# Nanobody mutations at the surface of a putative URI-domain endonuclease

The target is a putative endonuclease containing a URI domain, from the Bacteroidota/Chlorobiota group, and may be one domain of the full protein.

Target sequence: MKVPHTYITTNTYNKVIYTGVTSDIVKRVKQHKEKYYKGFSSRYNCDKLVFYREFPTMLEAIAFEKKLKAGNRKNKEKLINEMNPEWKDLSEGWYE

Starting nanobody (VHH) sequence: EVQLVESGGGLVQAGGSLRLSCVASGISSVMKFGAWYRQPPGNERDWVATINGDLSSEADSVKGRFTVSRDNAKNTLYLQMNSLEPEDTATYYCWDLFRRIWGQGTLVTVSS

A model of the two together, with the target as the first chain:
Amino acid sequence: MKVPHTYITTNTYNKVIYTGVTSDIVKRVKQHKEKYYKGFSSRYNCDKLVFYREFPTMLEAIAFEKKLKAGNRKNKEKLINEMNPEWKDLSEGWYE
Amino acid sequence: EVQLVESGGGLVQAGGSLRLSCVASGISSVMKFGAWYRQPPGNERDWVATINGDLSSEADSVKGRFTVSRDNAKNTLYLQMNSLEPEDTATYYCWDLFRRIWGQGTLVTVSS
């Protein structure tokens, strides 16, 4: 079944931020990690999951994603710091 | 086959407490990313709480009253429900985000 999430990933240095929406966050984060194995440098490896929020519907998750994309970096950092102040990879241990 | 088995539901008076358990039958591994959902009568399933490693989060409607926890030794996910209200009446489901399986649910009825 769908479990809609809006999420934020970043690189190792917390410099590049990506916002996305998915119905399967475990699969989507794995895809981010696999995509960067195909030749992109570590500067562009946005495979560290630093924020997620669950929603009852994809429409609500998409609406929240659009709100975040329309906002600035400071808005995203506020959400990350509230949930994950140490900016840990929230997917650590998922794919062992 | 792999099954999630919820238990601990029942009839309870408003203001009371219940502790729900979810154990993975036929699985020896720890649930790394687990959640509780509830389905009130005649409504859709709503998210209640999630635990991922040491990080937990709860829906605003239950924050401060419900606590999700995990016992790795028992491969069991818990939902401690305090200060129960009639609007908490629902079938409560355990969800394993890795295996993408639901339990069969346990009914919680809160009477006034």

The site comprises target I25, V26 and M83 in helices, H5, Y52 and E54 in strands, and M1, V3, D24, L90, G93 and W94 in loops. Numbering is sequential along each chain and follows no antibody scheme.

All structures and binding outcomes here are computed rather than measured. Each step mutates the nanobody and is compared with the baseline, the best design so far. The first baseline is the starting sequence, which the model cannot place reliably on the target.

## The CDR loops around target D24, E54 and I25

Step 1. With R100K in CDR3, the complex is predicted to be more tightly bound. The nanobody now settles into a defined pose, in which K100 forms a salt bridge with target D24. Arginine is also positive, so charge alone cannot explain the gain; lysine's smaller tip may fit better. R100K enters the baseline.

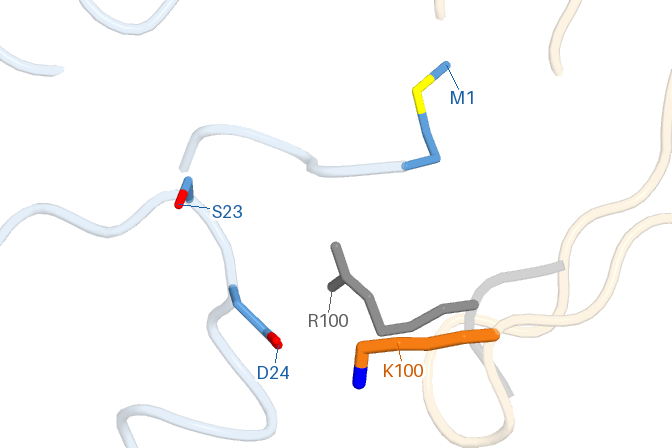
R100K near target M1, S23 and D24, with the old side chain gray, the new one orange and target residues blue, as in all close-ups. Each close-up shows one of several predicted models, with close polar atoms joined by dashes; the text goes by what most predictions agree on, which may be fewer bonds.

Step 2. Computationally, the nanobody carrying S57Y in CDR2 binds far less favorably than the baseline. S57 hydrogen-bonds to target E54, whereas the variant has no dependable placement. Tyrosine keeps a hydroxyl but holds it on a bulky ring, probably too far out to replace serine's.

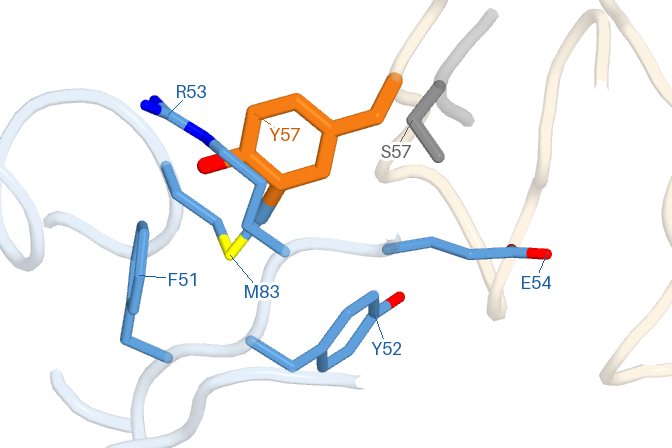
S57Y with target F51, Y52, R53, E54 and M83.

Step 3. For S57A, the predicted verdict is a loss. Alanine cannot make the hydrogen bond to target E54, and the pose is again uncertain. The milder penalty suggests that losing the hydroxyl costs something and that tyrosine's bulk costs more. S57 stays.

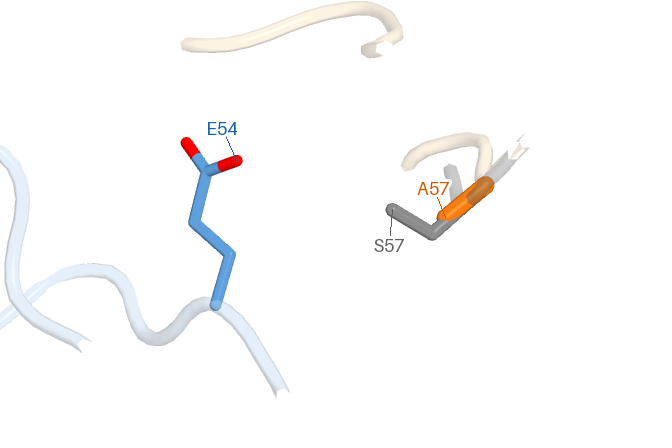
S57A beside target E54.

Step 4. In this model, F33W in CDR1 appears to leave the nanobody much worse at binding. F33 rests against target I25, V26 and W94, but no reliable pose emerges with tryptophan. Both side chains are aromatic, so the larger ring system may simply not fit.

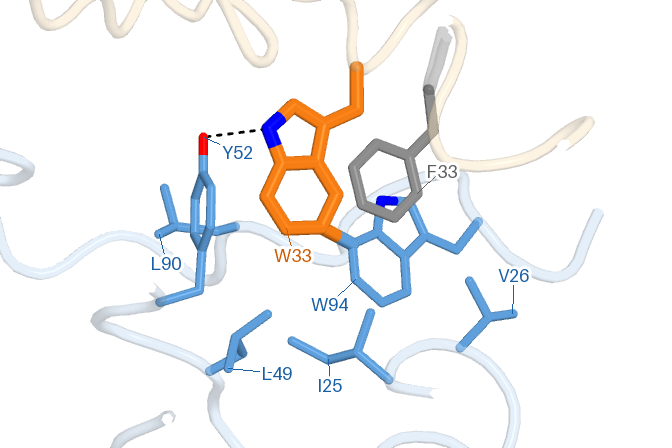
F33W among target I25, V26, L49, Y52, L90 and W94.

Step 5. With K100E, the modelled complex seems more loosely bound. A carboxylate replaces the amine that pairs with target D24, and the binding mode becomes unclear. Repulsion between the two acids is a plausible cause, and lysine is retained.

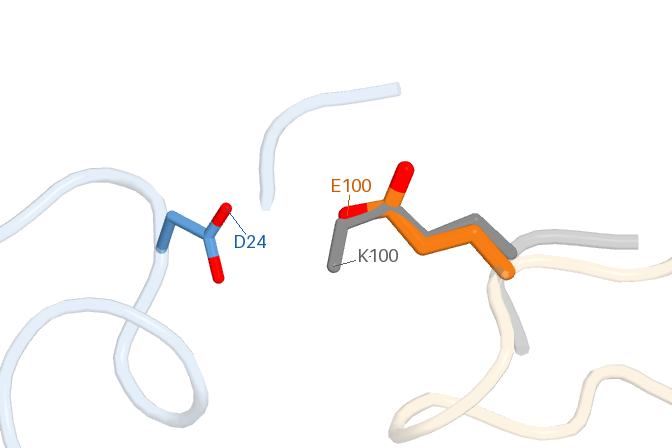
K100E beside target D24.

## The nonpolar surface and its charged edge

Step 6. The nanobody carrying L55P in CDR2 is computed to bind far less favorably. L55 lies against target M83 and L90, while the proline variant cannot be placed with confidence. Proline is short and restricts the backbone, so it may both remove nonpolar contact and distort the loop.

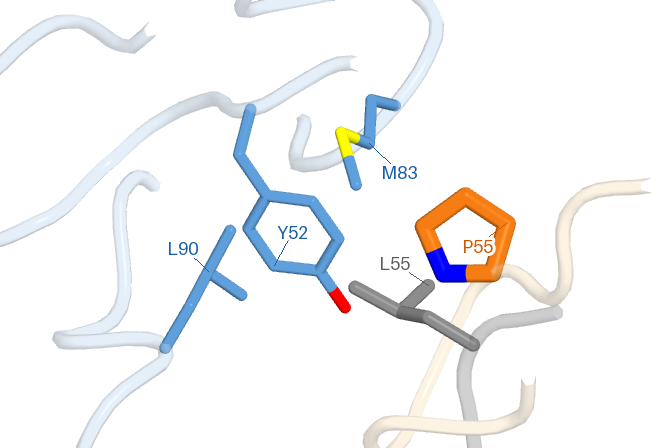
L55P with target Y52, M83 and L90, the variant superimposed on the baseline pose.

Step 7. F98E in CDR3 is a predicted loss. The phenyl ring contacts target V26 and W94, and with glutamate the model finds no convincing arrangement. Burying a charge against these nonpolar side chains is likely to be costly.

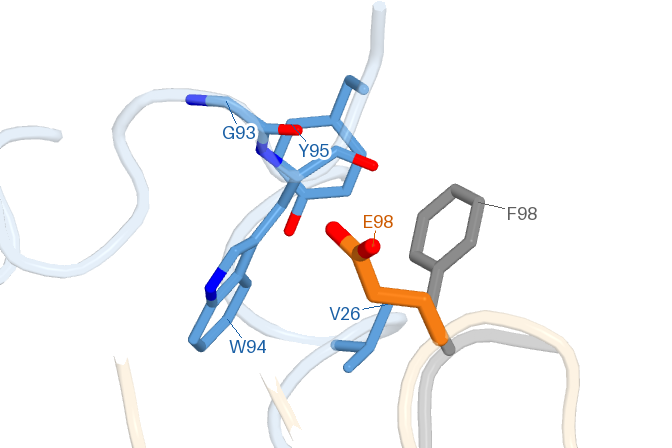
F98E with target V26, G93, W94 and Y95, the variant superimposed on the baseline pose.

Step 8. In this model, L55I leaves the nanobody about as good at binding as before. Isoleucine only grazes target M83 and L90, where leucine packs against them. Hydrophobic character with an unconstrained backbone may therefore matter more than a close fit. The baseline keeps leucine.

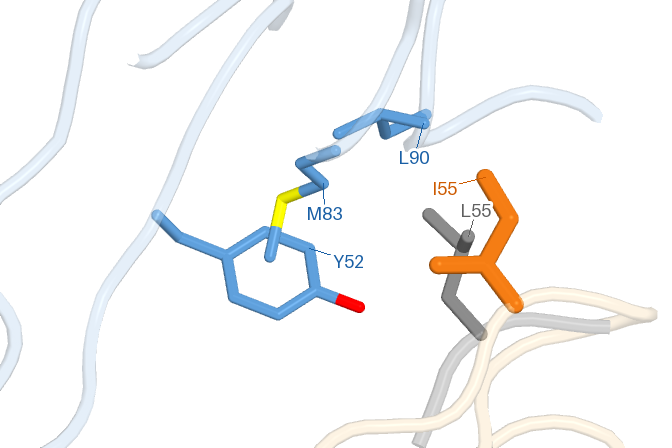
L55I with target Y52, M83 and L90.

Step 9. With K100Y, the complex is predicted to be much more loosely bound. Neutral tyrosine cannot form the salt bridge to target D24, and the pose is unresolved. It fares worse even than glutamate, which the contacts do not explain, though ring bulk may contribute.

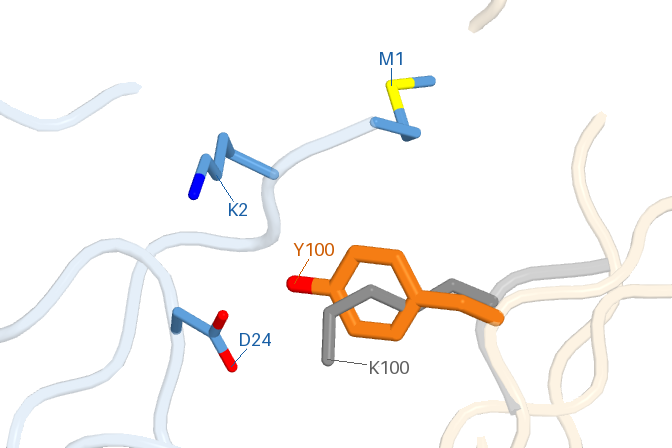
K100Y with target M1, K2 and D24, the variant superimposed on the baseline pose.

Step 10. Computationally, the nanobody carrying F98I binds far more favorably. Phenylalanine packs against target V26 and W94, whereas isoleucine at this stage packs against W94 alone. Added contact thus does not account for the gain; a smaller side chain that is still nonpolar may let the loop seat more easily. The baseline becomes F98I/R100K.

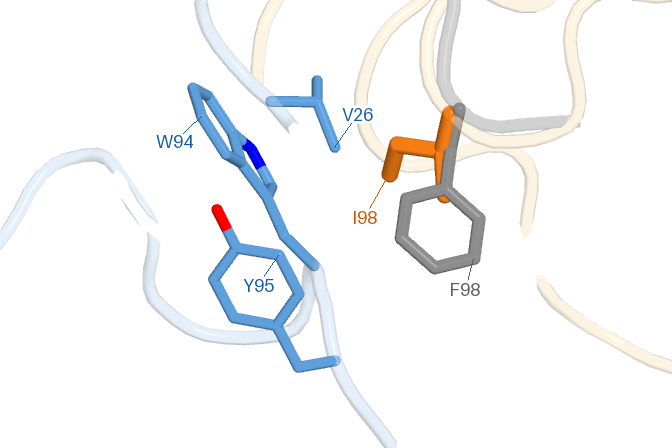
F98I with target V26, W94 and Y95.

## CDR1 and CDR2 around target Y52

Step 11. For N52T in CDR2, the predicted verdict is a large loss. Nanobody N52 hydrogen-bonds to target Y52, W94 and the backbone of L90, and also packs against W94. Threonine lies against both aromatic residues and keeps a bond to W94, but its bond to target Y52 now involves backbone, and the L90 link disappears.

Elsewhere, nanobody K32 gains contact with target G93, and nanobody L55 gains a backbone hydrogen bond to target Y52, yet these do not compensate. The asparagine amide, which both donates and accepts hydrogen bonds, probably supports a network that the shorter threonine cannot span.

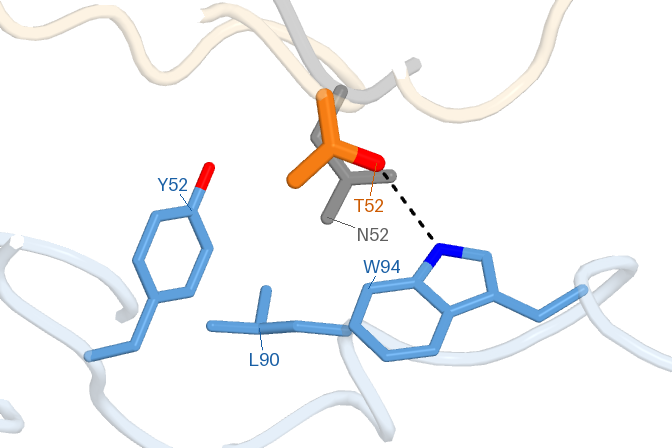
N52T with target Y52, L90 and W94.

Step 12. In this model, F33D appears to leave the nanobody much worse at binding. In the current baseline, F33 sits among target I25, V26, Y52 and W94. The variant adopts a different pose, with D33 forming a salt bridge to target R53, apparently a poor exchange for the hydrophobic contacts. Together with F33W, this points to a need for a nonpolar side chain of about phenylalanine's size.

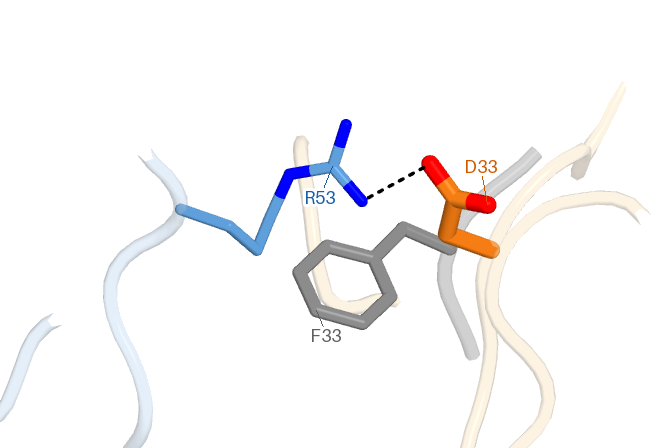
F33D with target R53, the earlier nanobody superimposed on the variant's pose.

Step 13. With L55N, the modelled complex seems far more loosely bound. Leucine's contact with target M83 and L90 gives way to an uncertain placement. Asparagine is similar in size but polar, which supports the inference from L55I that hydrophobicity matters here. The baseline is unchanged.

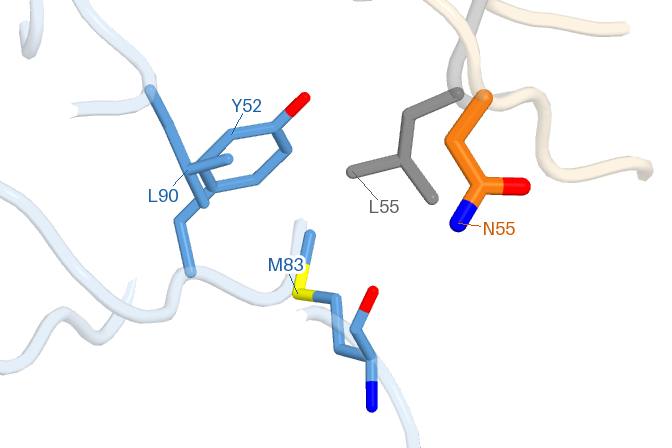
L55N with target Y52, M83 and L90, the variant superimposed on the baseline pose.

## The target's strands and terminal loops

Step 14. The nanobody carrying L97Y in CDR3 is computed to bind more favorably. Leucine only brushes target V3, H5 and V26, whereas tyrosine packs against V3 and H5 and hydrogen-bonds to E54. A ring tipped with a hydroxyl seems well suited to this partly polar surface. Nanobody K32 also gains contact with target G93, while framework Y37 loses contact with target M1. L97Y joins the baseline.

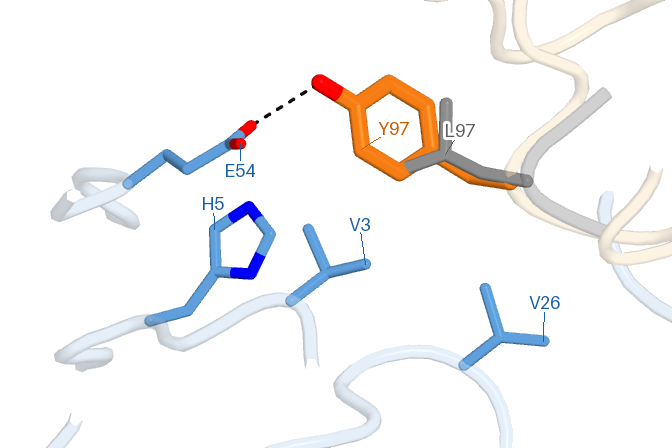
L97Y with target V3, H5, V26 and E54.

Step 15. Y97Q is a large predicted loss. Glutamine skims target V3, H5, I25 and V26, without the ring's packing or the bond to E54. Nanobody Y37 regains target M1, but nanobody F33 loses its contact with target Y52. A flexible polar side chain appears unable to stand in for the ring.

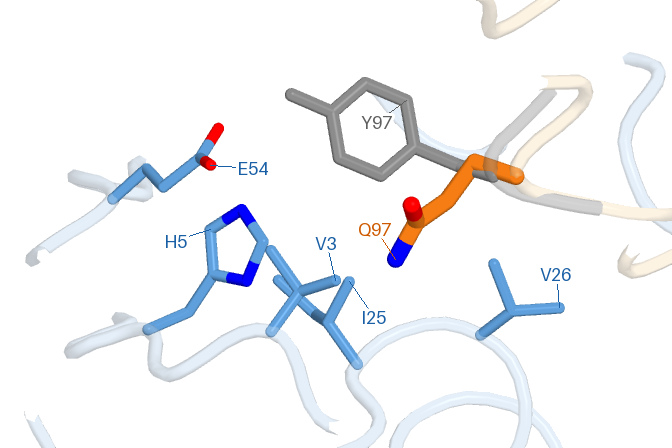
Y97Q with target V3, H5, I25, V26 and E54.

Step 16. In this model, W95D in CDR3 leaves the nanobody worse at binding. Tryptophan packs against target V3; aspartate contacts target M1 instead, as does nanobody Y37. A small charged group is probably poor cover for the valine, so W95 stays.

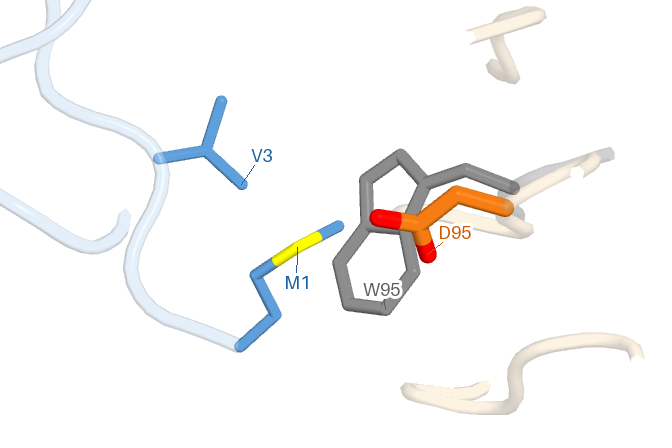
W95D with target M1 and V3.

Step 17. With Y97I, the complex is predicted to be much more loosely bound. Isoleucine makes only marginal contact with target V26, giving up the packing on V3 and H5 and the bond to E54. Nanobody K32 also loses contact with target G93. As with leucine, hydrophobicity alone seems insufficient here.

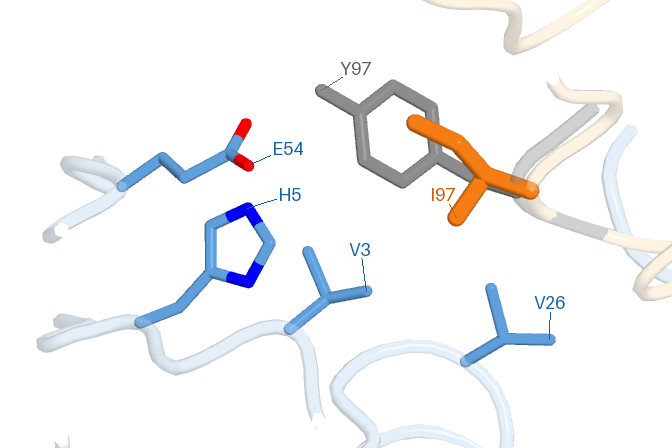
Y97I with target V3, H5, V26 and E54.

Step 18. Computationally, the nanobody carrying K32H in CDR1 binds comparably to the baseline. Histidine keeps lysine's contact with target G93 and adds a hydrogen bond to the backbone of target E92. That bond brings no evident benefit, perhaps because it competes with water. K32 is retained.

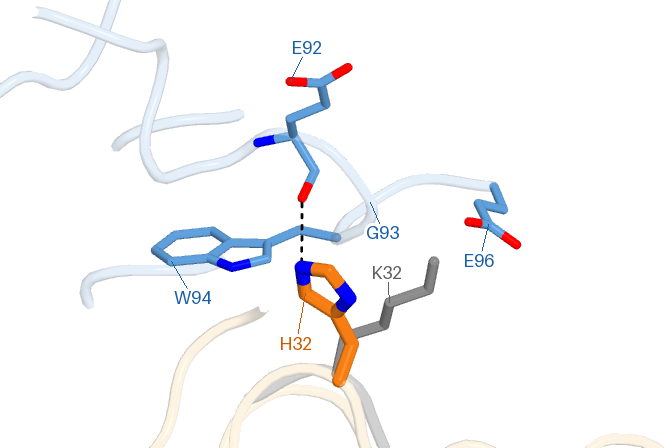
K32H with target E92, G93, W94 and E96.

## The complete interface

The best design is L97Y/F98I/R100K, which has a confidently modelled interface and is predicted to bind far better than the starting nanobody.

Final sequence: EVQLVESGGGLVQAGGSLRLSCVASGISSVMKFGAWYRQPPGNERDWVATINGDLSSEADSVKGRFTVSRDNAKNTLYLQMNSLEPEDTATYYCWDYIRKIWGQGTLVTVSS

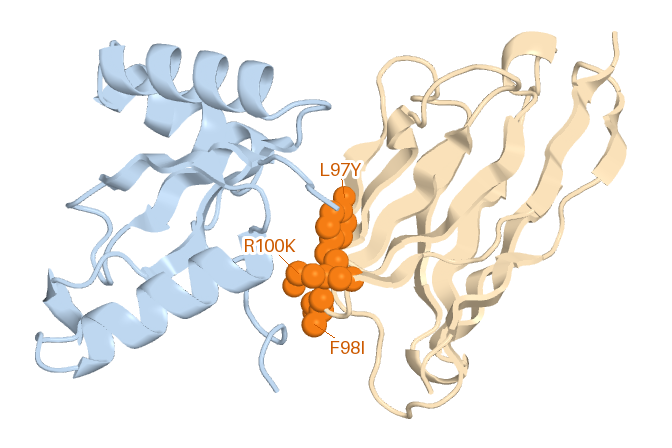
The whole final complex, with the target pale blue, the nanobody pale orange and side chains that differ from the start as orange spheres.

The predictions favor a hydrophobic center of carefully matched size. In the final model, nanobody F33 lies against target I25, V26, Y52 and W94, and the compact I98 reaches both V26 and W94. Nanobody L55 covers target M83, with isoleucine tolerated in its place, and nanobody W95 covers target V3.

Around this center, the predictions favor specific polar partners: asparagine at nanobody position 52 for target Y52, W94 and the L90 backbone, lysine at 100 for target D24, and tyrosine at 97 to pack against target V3 and H5 while bonding to E54. Framework Y37 also hydrogen-bonds to target E54, though it is not varied here. Serine is preferred at nanobody position 57 in the early steps, although it is not among the final contacts, and position 32 accepts lysine or histidine.

The predictions disfavor acidic residues at nanobody positions 33, 95, 98 and 100, larger rings at 33, 57 and 100, and proline or asparagine at 55. They also disfavor shortening N52 to threonine or trading the Y97 ring for an aliphatic or amide side chain.